# Binder design review: the Thioclava PemK/MazF family toxin

The binder covered a mixed surface on the type II toxin-antitoxin system PemK/MazF family toxin from Thioclava. Strands there offered hydrophobic side chains and backbone groups for hydrogen bonding, while a neighbouring helix presented leucines and acidic residues.

Target sequence: MLTALSKRTSTSPCETTRPWSETIKAGDIISFRFPLQNAPANERPKARPCLVLAVSVCDGQRWLCVAYGTTIRRKARNILGIDLSRDEAAASGLDRATGFCGTRTVVIRTNDPALCVCPALRTPVIGKLADQPRKRMRIVQTRLLKKLETADRR

Starting minibinder, 63 residues: QSRELSEFFEYLSERNPGGKFAQLFALYNSLGPDISTEELMKYFEKNSKAFIKAYEKFLKEKQ

Here is the predicted structure of the unmutated complex.
Amino acid sequence: MLTALSKRTSTSPCETTRPWSETIKAGDIISFRFPLQNAPANERPKARPCLVLAVSVCDGQRWLCVAYGTTIRRKARNILGIDLSRDEAAASGLDRATGFCGTRTVVIRTNDPALCVCPALRTPVIGKLADQPRKRMRIVQTRLLKKLETADRR
Amino acid sequence: QSRELSEFFEYLSERNPGGKFAQLFALYNSLGPDISTEELMKYFEKNSKAFIKAYEKFLKEKQ
Repeated sequence: MLTALSKRTSTSPCETTRPWSETIKAGDIISFRFPLQNAPANERPKARPCLVLAVSVCDGQRWLCVAYGTTIRRKARNILGIDLSRDEAAASGLDRATGFCGTRTVVIRTNDPALCVCPALRTPVIGKLADQPRKRMRIVQTRLLKKLETADRR
Repeated sequence: QSRELSEFFEYLSERNPGGKFAQLFALYNSLGPDISTEELMKYFEKNSKAFIKAYEKFLKEKQ
């Protein structure tokens, strides 16, 4: 009797899918209302593609280091940025050439209200870096660590 | 220990989520799946005295 009910309720395959907040990783691209630096306090930022540059777990809490993303209008000049050509952006799930700024980041929890979770897909994740820009992201991560270390050693 | 560092990280992200200490902590902590509190503190003691000073100030003022 109870075994039959357990069998019917426990066989739903949809219940085994892990939420995005547990699987999100560096290199994922999210829809996020990145805070405006010089805007009035009552102005809500528009959602934009942003790069998850790092995922940090501390005391069971998951935190995202999220880099500002924008449409590229000129050649990249920032060695702390990850710039996607049109083809790289398409391979990463985006519809246009996009640059991510490694020096313009915020650290947020996975429940941040500025994350734009698609109701149908139940995730803010809109893409993932393709292999070549992912290699460049790893270089930028190393450069950022070294830059921050050097600034403190004086 | 681990709890105090998590509270400090929470404090940094609430007060200055775009600041260098929040970025440095997140980047370094993401390098290994099981980096310990002791390893984190040794890294910062060696590489970021400003982080250590900020952390010590936070602990003193937390009360």

All structures and outcomes described here were computed from models of the interface, and none was measured. Each candidate was made from the running best and compared with it.

## The first helix and the target's Trp63 region

The first candidate changed Ser6 to Asn in the binder's first helix, and predicted affinity was far higher. The starting design had no reliably modelled placement, whereas Asn6 now lay against target Cys58, Asp59 and Gln61 and hydrogen-bonded to Trp63. The amide reaches farther than serine's hydroxyl, which probably helped anchor the helix. This became the running best.

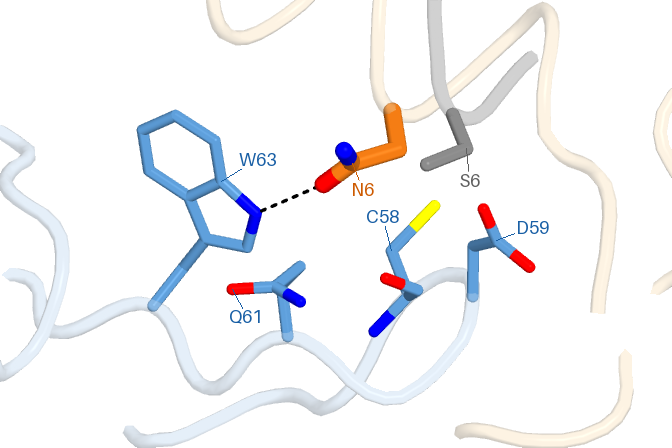
Ser6 to Asn beside target Cys58, Asp59, Gln61 and Trp63, with the old side chain gray, the new one orange and target residues blue. Here and below, any dashes link polar atoms that lie close in one sampled model; the text follows the consensus of the predictions, so the two can differ.

Changing Arg3 to Lys and Ser13 to Gln together, in the same helix, gave far lower predicted affinity. Arg3 had rested on target Asp59 and Ser13 on target Trp63, but now the binder could not be placed with confidence. Glutamine may have been too bulky beside the tryptophan, although neither substitution was tested alone. Both were dropped.

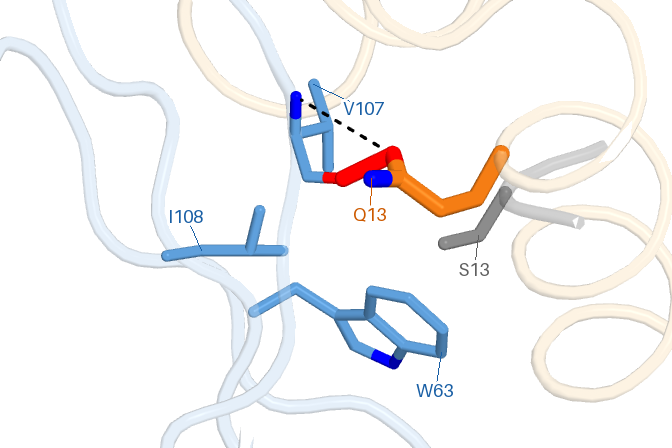
Ser13 to Gln near target Trp63, Val107 and Ile108.

## The target's strands and the edge at Asp152

With Ala22 to Leu in the second helix, predicted affinity was far higher. Alanine had only grazed target Thr105 and Val107, while leucine settled against Val107, plausibly filling a hydrophobic gap. The binder also shifted: Ser2 hydrogen-bonded to target Asp59, Ser13 bonded to the target's Val107 backbone, and Lys20 formed a salt bridge with target Asp152. Some packing by binder Arg3, Phe21 and Phe25 was lost. Leu22 joined Asn6 in the running best.

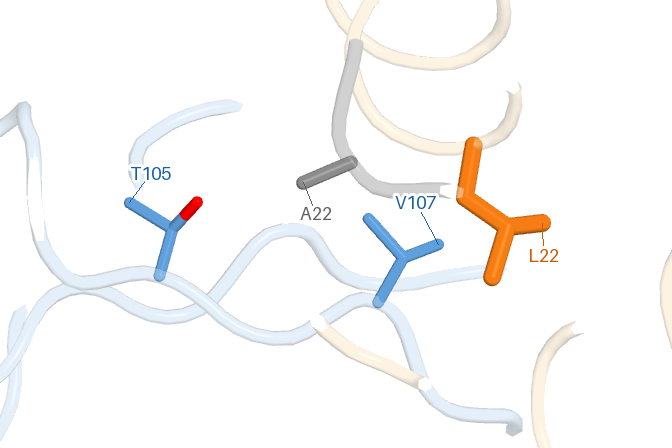
Ala22 to Leu beside target Thr105 and Val107.

One turn along, Ala26 to Val left predicted affinity about the same. Valine kept the backbone hydrogen bond to target Ser56 and extended the packing from Val107 to Ala54, Val55, Ser56 and Cys65. Losses elsewhere, including binder Ser13's hydrogen bond, may have cancelled that gain. Alanine stayed.

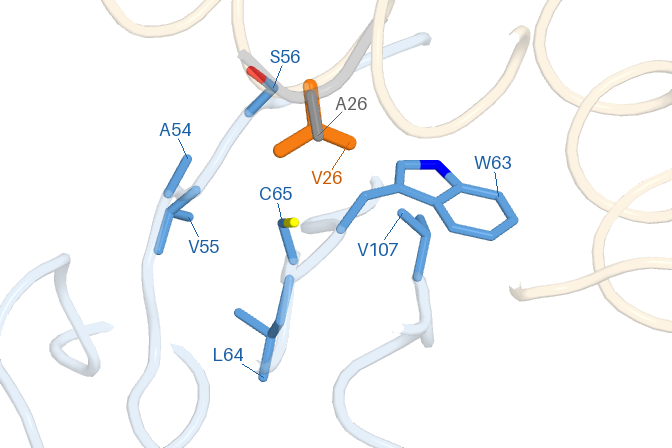
Binder Ala26 to Val among target Ala54, Val55, Ser56, Cys65 and Val107.

Ala50 to Lys, in the fourth helix, made little difference to predicted affinity. Alanine had no lasting target contact, and lysine only brushed target Asp152, apparently too loosely for the opposite charges to matter. It was not kept.

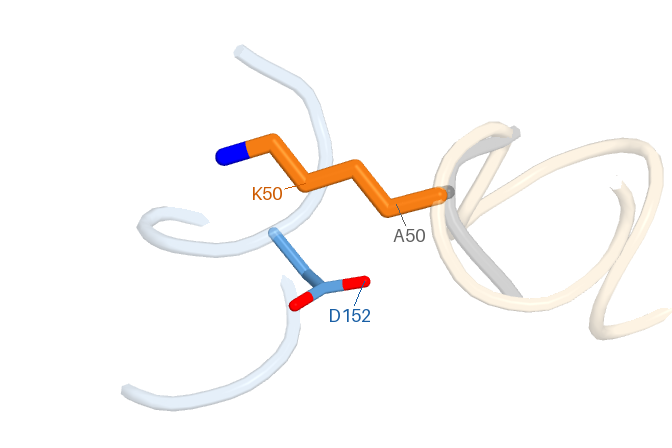
Ala50 to Lys near target Asp152.

Changing Ser30 to His in the second helix lowered predicted affinity. Both residues touched target Ala54, and histidine added a hydrogen bond to the target's Val55 backbone. However, binder Ser2 lost its bond to target Asp59, and Leu5 and Asn6 left target Cys58, suggesting a cost to the first helix. The running best stood.

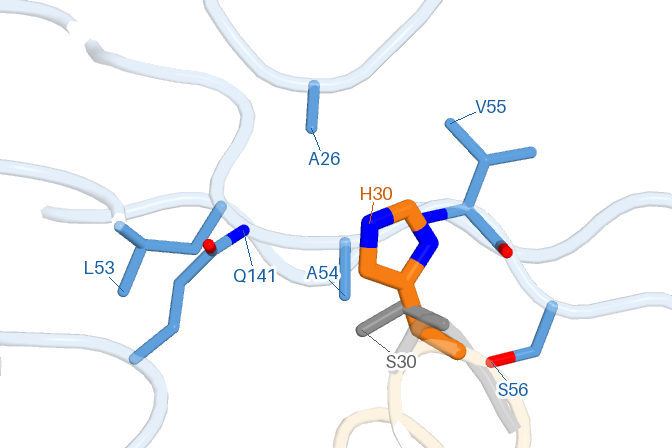
Ser30 to His near target Ala54, Val55, Ser56 and Gln141.

For Gln23 to Pro, also in the second helix, predicted affinity was far lower. Glutamine had hydrogen-bonded to target Thr105, and with proline no dependable binding arrangement emerged. Proline lacks both a polar side chain and a backbone NH, so it probably removed that bond and disturbed the helix. It was discarded.

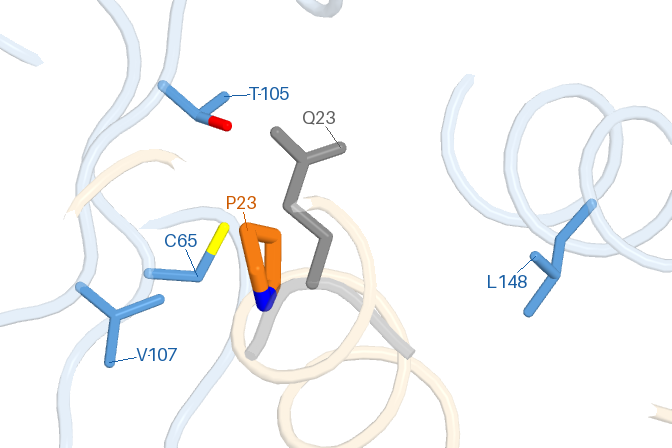
Gln23 to Pro with target Cys65, Thr105, Val107 and Leu148.

## The face of the target's helix

Leu24 to Met, in the binder's second helix, left predicted affinity essentially unchanged. Methionine lay against target Leu148 and Glu149 just as leucine had, consistent with one hydrophobic chain standing in for another of similar size. Leucine was retained.

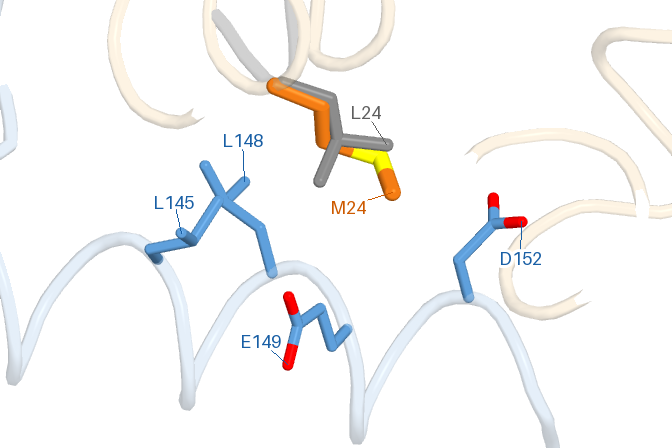
Leu24 to Met beside target Leu145, Leu148, Glu149 and Asp152.

At the same position, Leu24 to Phe made predicted affinity far lower. The ring kept leucine's partners and also reached target Leu145, but binder Phe25 and Asn29 lost their hold on target Val57. Unlike flexible methionine, the rigid ring may have levered the helix away from the strand. It was set aside.

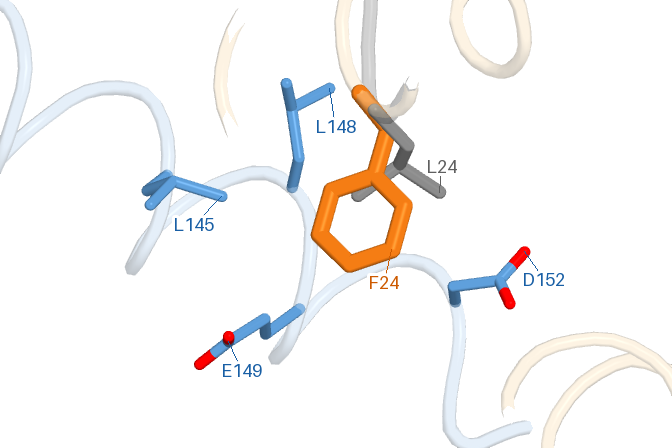
Leu24 to Phe beside target Leu145, Leu148, Glu149 and Asp152.

The next candidate paired Lys49 to Asp with Ala50 to Lys in the fourth helix, and its predicted affinity was lower. Neither original residue had a persistent contact. Both replacements skimmed target Asp152, and Lys50 also approached target Arg154. Binder Asp34 gained contacts around target Asp59 while Leu5 and Asn6 lost some there. Since Lys50 alone had been neutral, Asp49 or the combination was implicated, perhaps through repulsion from Asp152. Neither was kept.

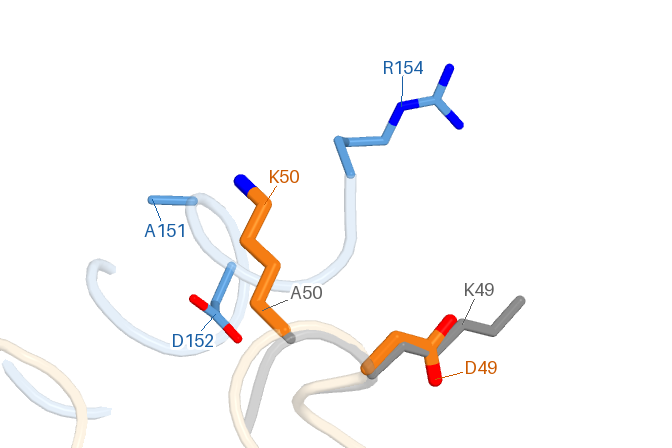
Lys49 to Asp and Ala50 to Lys near target Ala151, Asp152 and Arg154.

Ser48 to Asp, in the preceding loop, resulted in far lower predicted affinity. Serine had hydrogen-bonded to target Asp152, whereas aspartate found no stable partner. Hydrogen bonds from binder Ser2, Asn29 and Tyr43 also disappeared. Replacing a hydroxyl donor with a negative charge probably pushed the loop away from this acidic patch, and serine stayed.

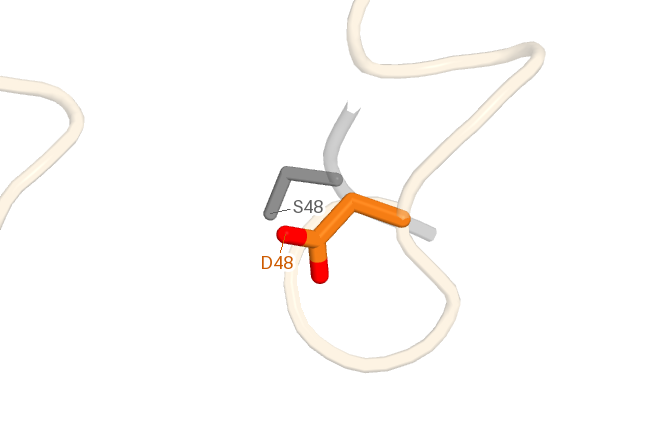
Ser48 to Asp, with the earlier binder superimposed on the new placement and no target residue near enough to draw.

## The second helix's end and the strand leading to Cys58

Combining Ser30 to His with Gly32 to Asn, in the loop after the second helix, gave higher predicted affinity. Histidine again kept the contact with target Ala54 and added the bond to the Val55 backbone, this time without the first-helix losses. Binder Tyr28 gained contact with target Leu145, while binder Ala26 lost its bond to target Ser56.

Because His30 alone had lowered predicted affinity, Asn32 made the difference in this pairing. Its contacts did not explain why, since neither glycine nor asparagine steadily touched the target; a change in loop shape was one possibility. Both substitutions entered the running best.

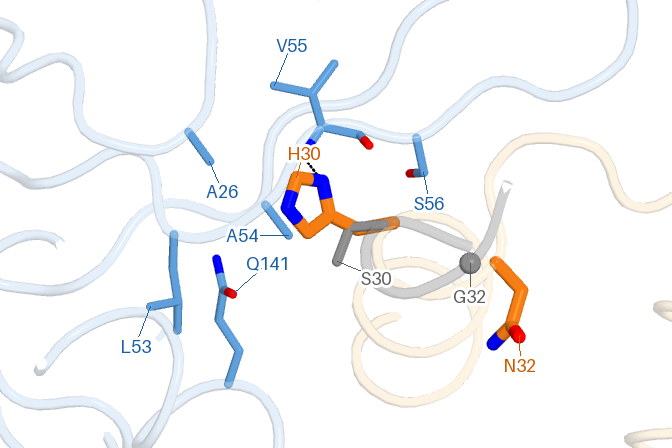
Ser30 to His and Gly32 to Asn, with target Ala54, Val55, Ser56 and Gln141.

After Leu5 to Gln in the first helix, predicted affinity was lower. Leucine had sat against target Cys58, which glutamine scarcely reached, and binder Asn6 lost both its Cys58 contact and its hydrogen bond to target Trp63. A nonpolar side chain seemed to help seat this part of the helix, so leucine remained.

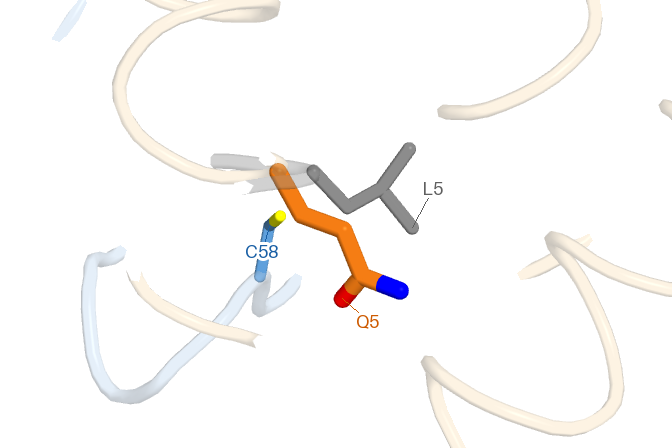
Leu5 to Gln beside target Cys58.

## The Thr105 to Val107 strand and the interface rim

Reverting Leu22 to Ala left predicted affinity far lower. Alanine still touched target Val107, but binder Phe9, Lys20 and Leu24 lost packing against target Cys58, Asp152 and Glu149, respectively. This suggested that leucine's bulk helped position the binder across the whole site. Leu22 was kept.

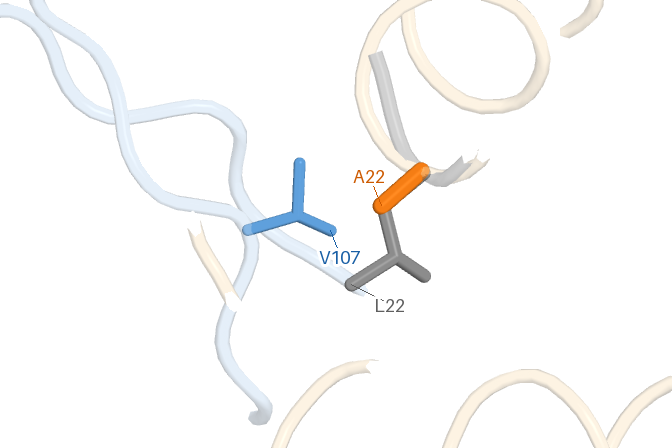
Leu22 to Ala beside target Val107.

Shortening the adjacent Gln23 to Asn produced no clear change in predicted affinity. The hydrogen bond to target Thr105 survived while contact with target Leu148 went, so the amide appeared to matter more than its reach. Glutamine stayed.

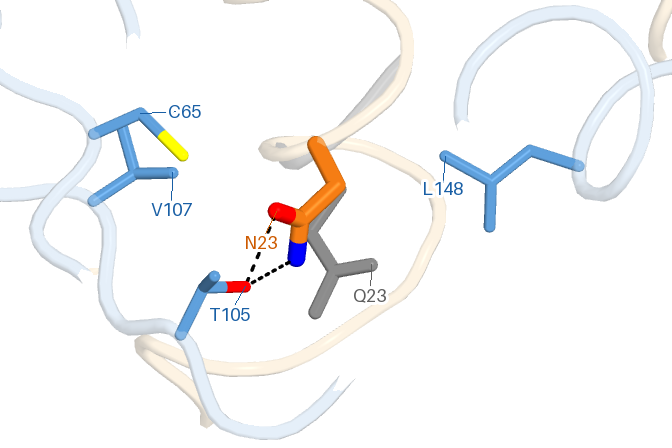
Gln23 to Asn with target Cys65, Thr105, Val107 and Leu148.

With Arg3 to Leu in the first helix and Gly18 to Asp in the following loop, predicted affinity held about level. Leucine made fuller contact with target Asp59 than arginine had, while aspartate, like glycine, only skirted target Thr105 and Val106. Both positions seemed peripheral, and neither substitution was adopted.

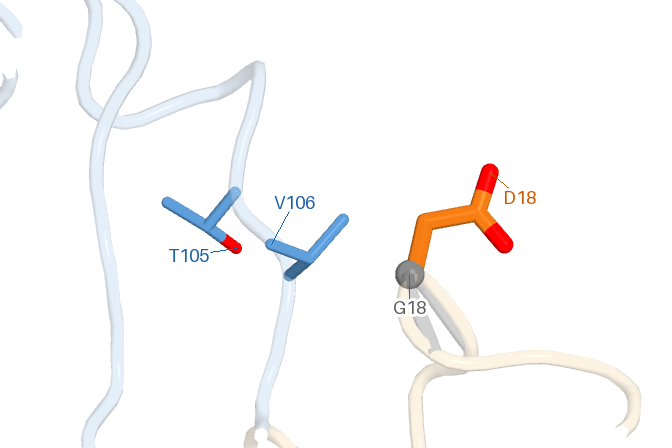
Gly18 to Asp near target Thr105 and Val106.

## The whole interface

The best design overall carried Ser6 to Asn, Ala22 to Leu, Ser30 to His and Gly32 to Asn. Its interface was confidently modelled, and its predicted affinity was far higher than that of the start.

Final sequence: QSRELNEFFEYLSERNPGGKFLQLFALYNHLNPDISTEELMKYFEKNSKAFIKAYEKFLKEKQ

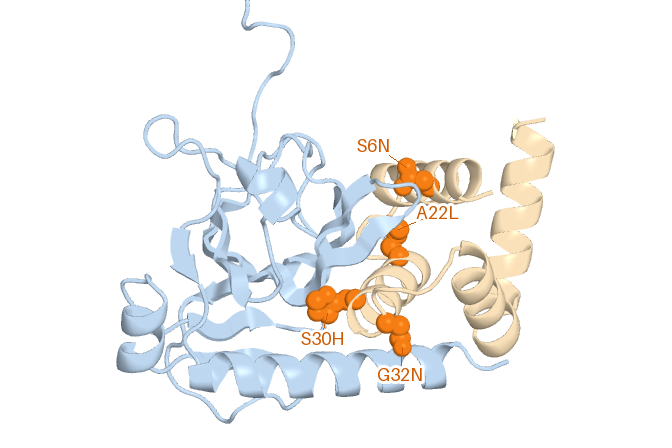
The final complex, with the target pale blue, the binder pale orange and side chains that differ from the start as orange spheres.

Along the target's strands, the predictions favored a binder with nonpolar Leu5 against target Cys58, an amide at position 6 bonding to target Trp63, and leucine's bulk at 22 against target Val107. Either amide at binder position 23 served target Thr105. His30, bonded to the target's Val55 backbone, was favored only alongside Asn32. Facing the target's helix, they favored leucine or methionine at 24 and a hydroxyl at 48 for target Asp152, with binder Lys20 and Tyr43 also engaging that acidic patch.

The predictions argued against glutamine at binder position 5, alanine at 22, proline at 23, phenylalanine at 24 and aspartate at 48. Glutamine at 13 and aspartate at 49 were suspect but were tried only in pairs. Overall, they favored keeping the binder seated on both the strands and the helix, since extra local contacts often brought no benefit when others loosened.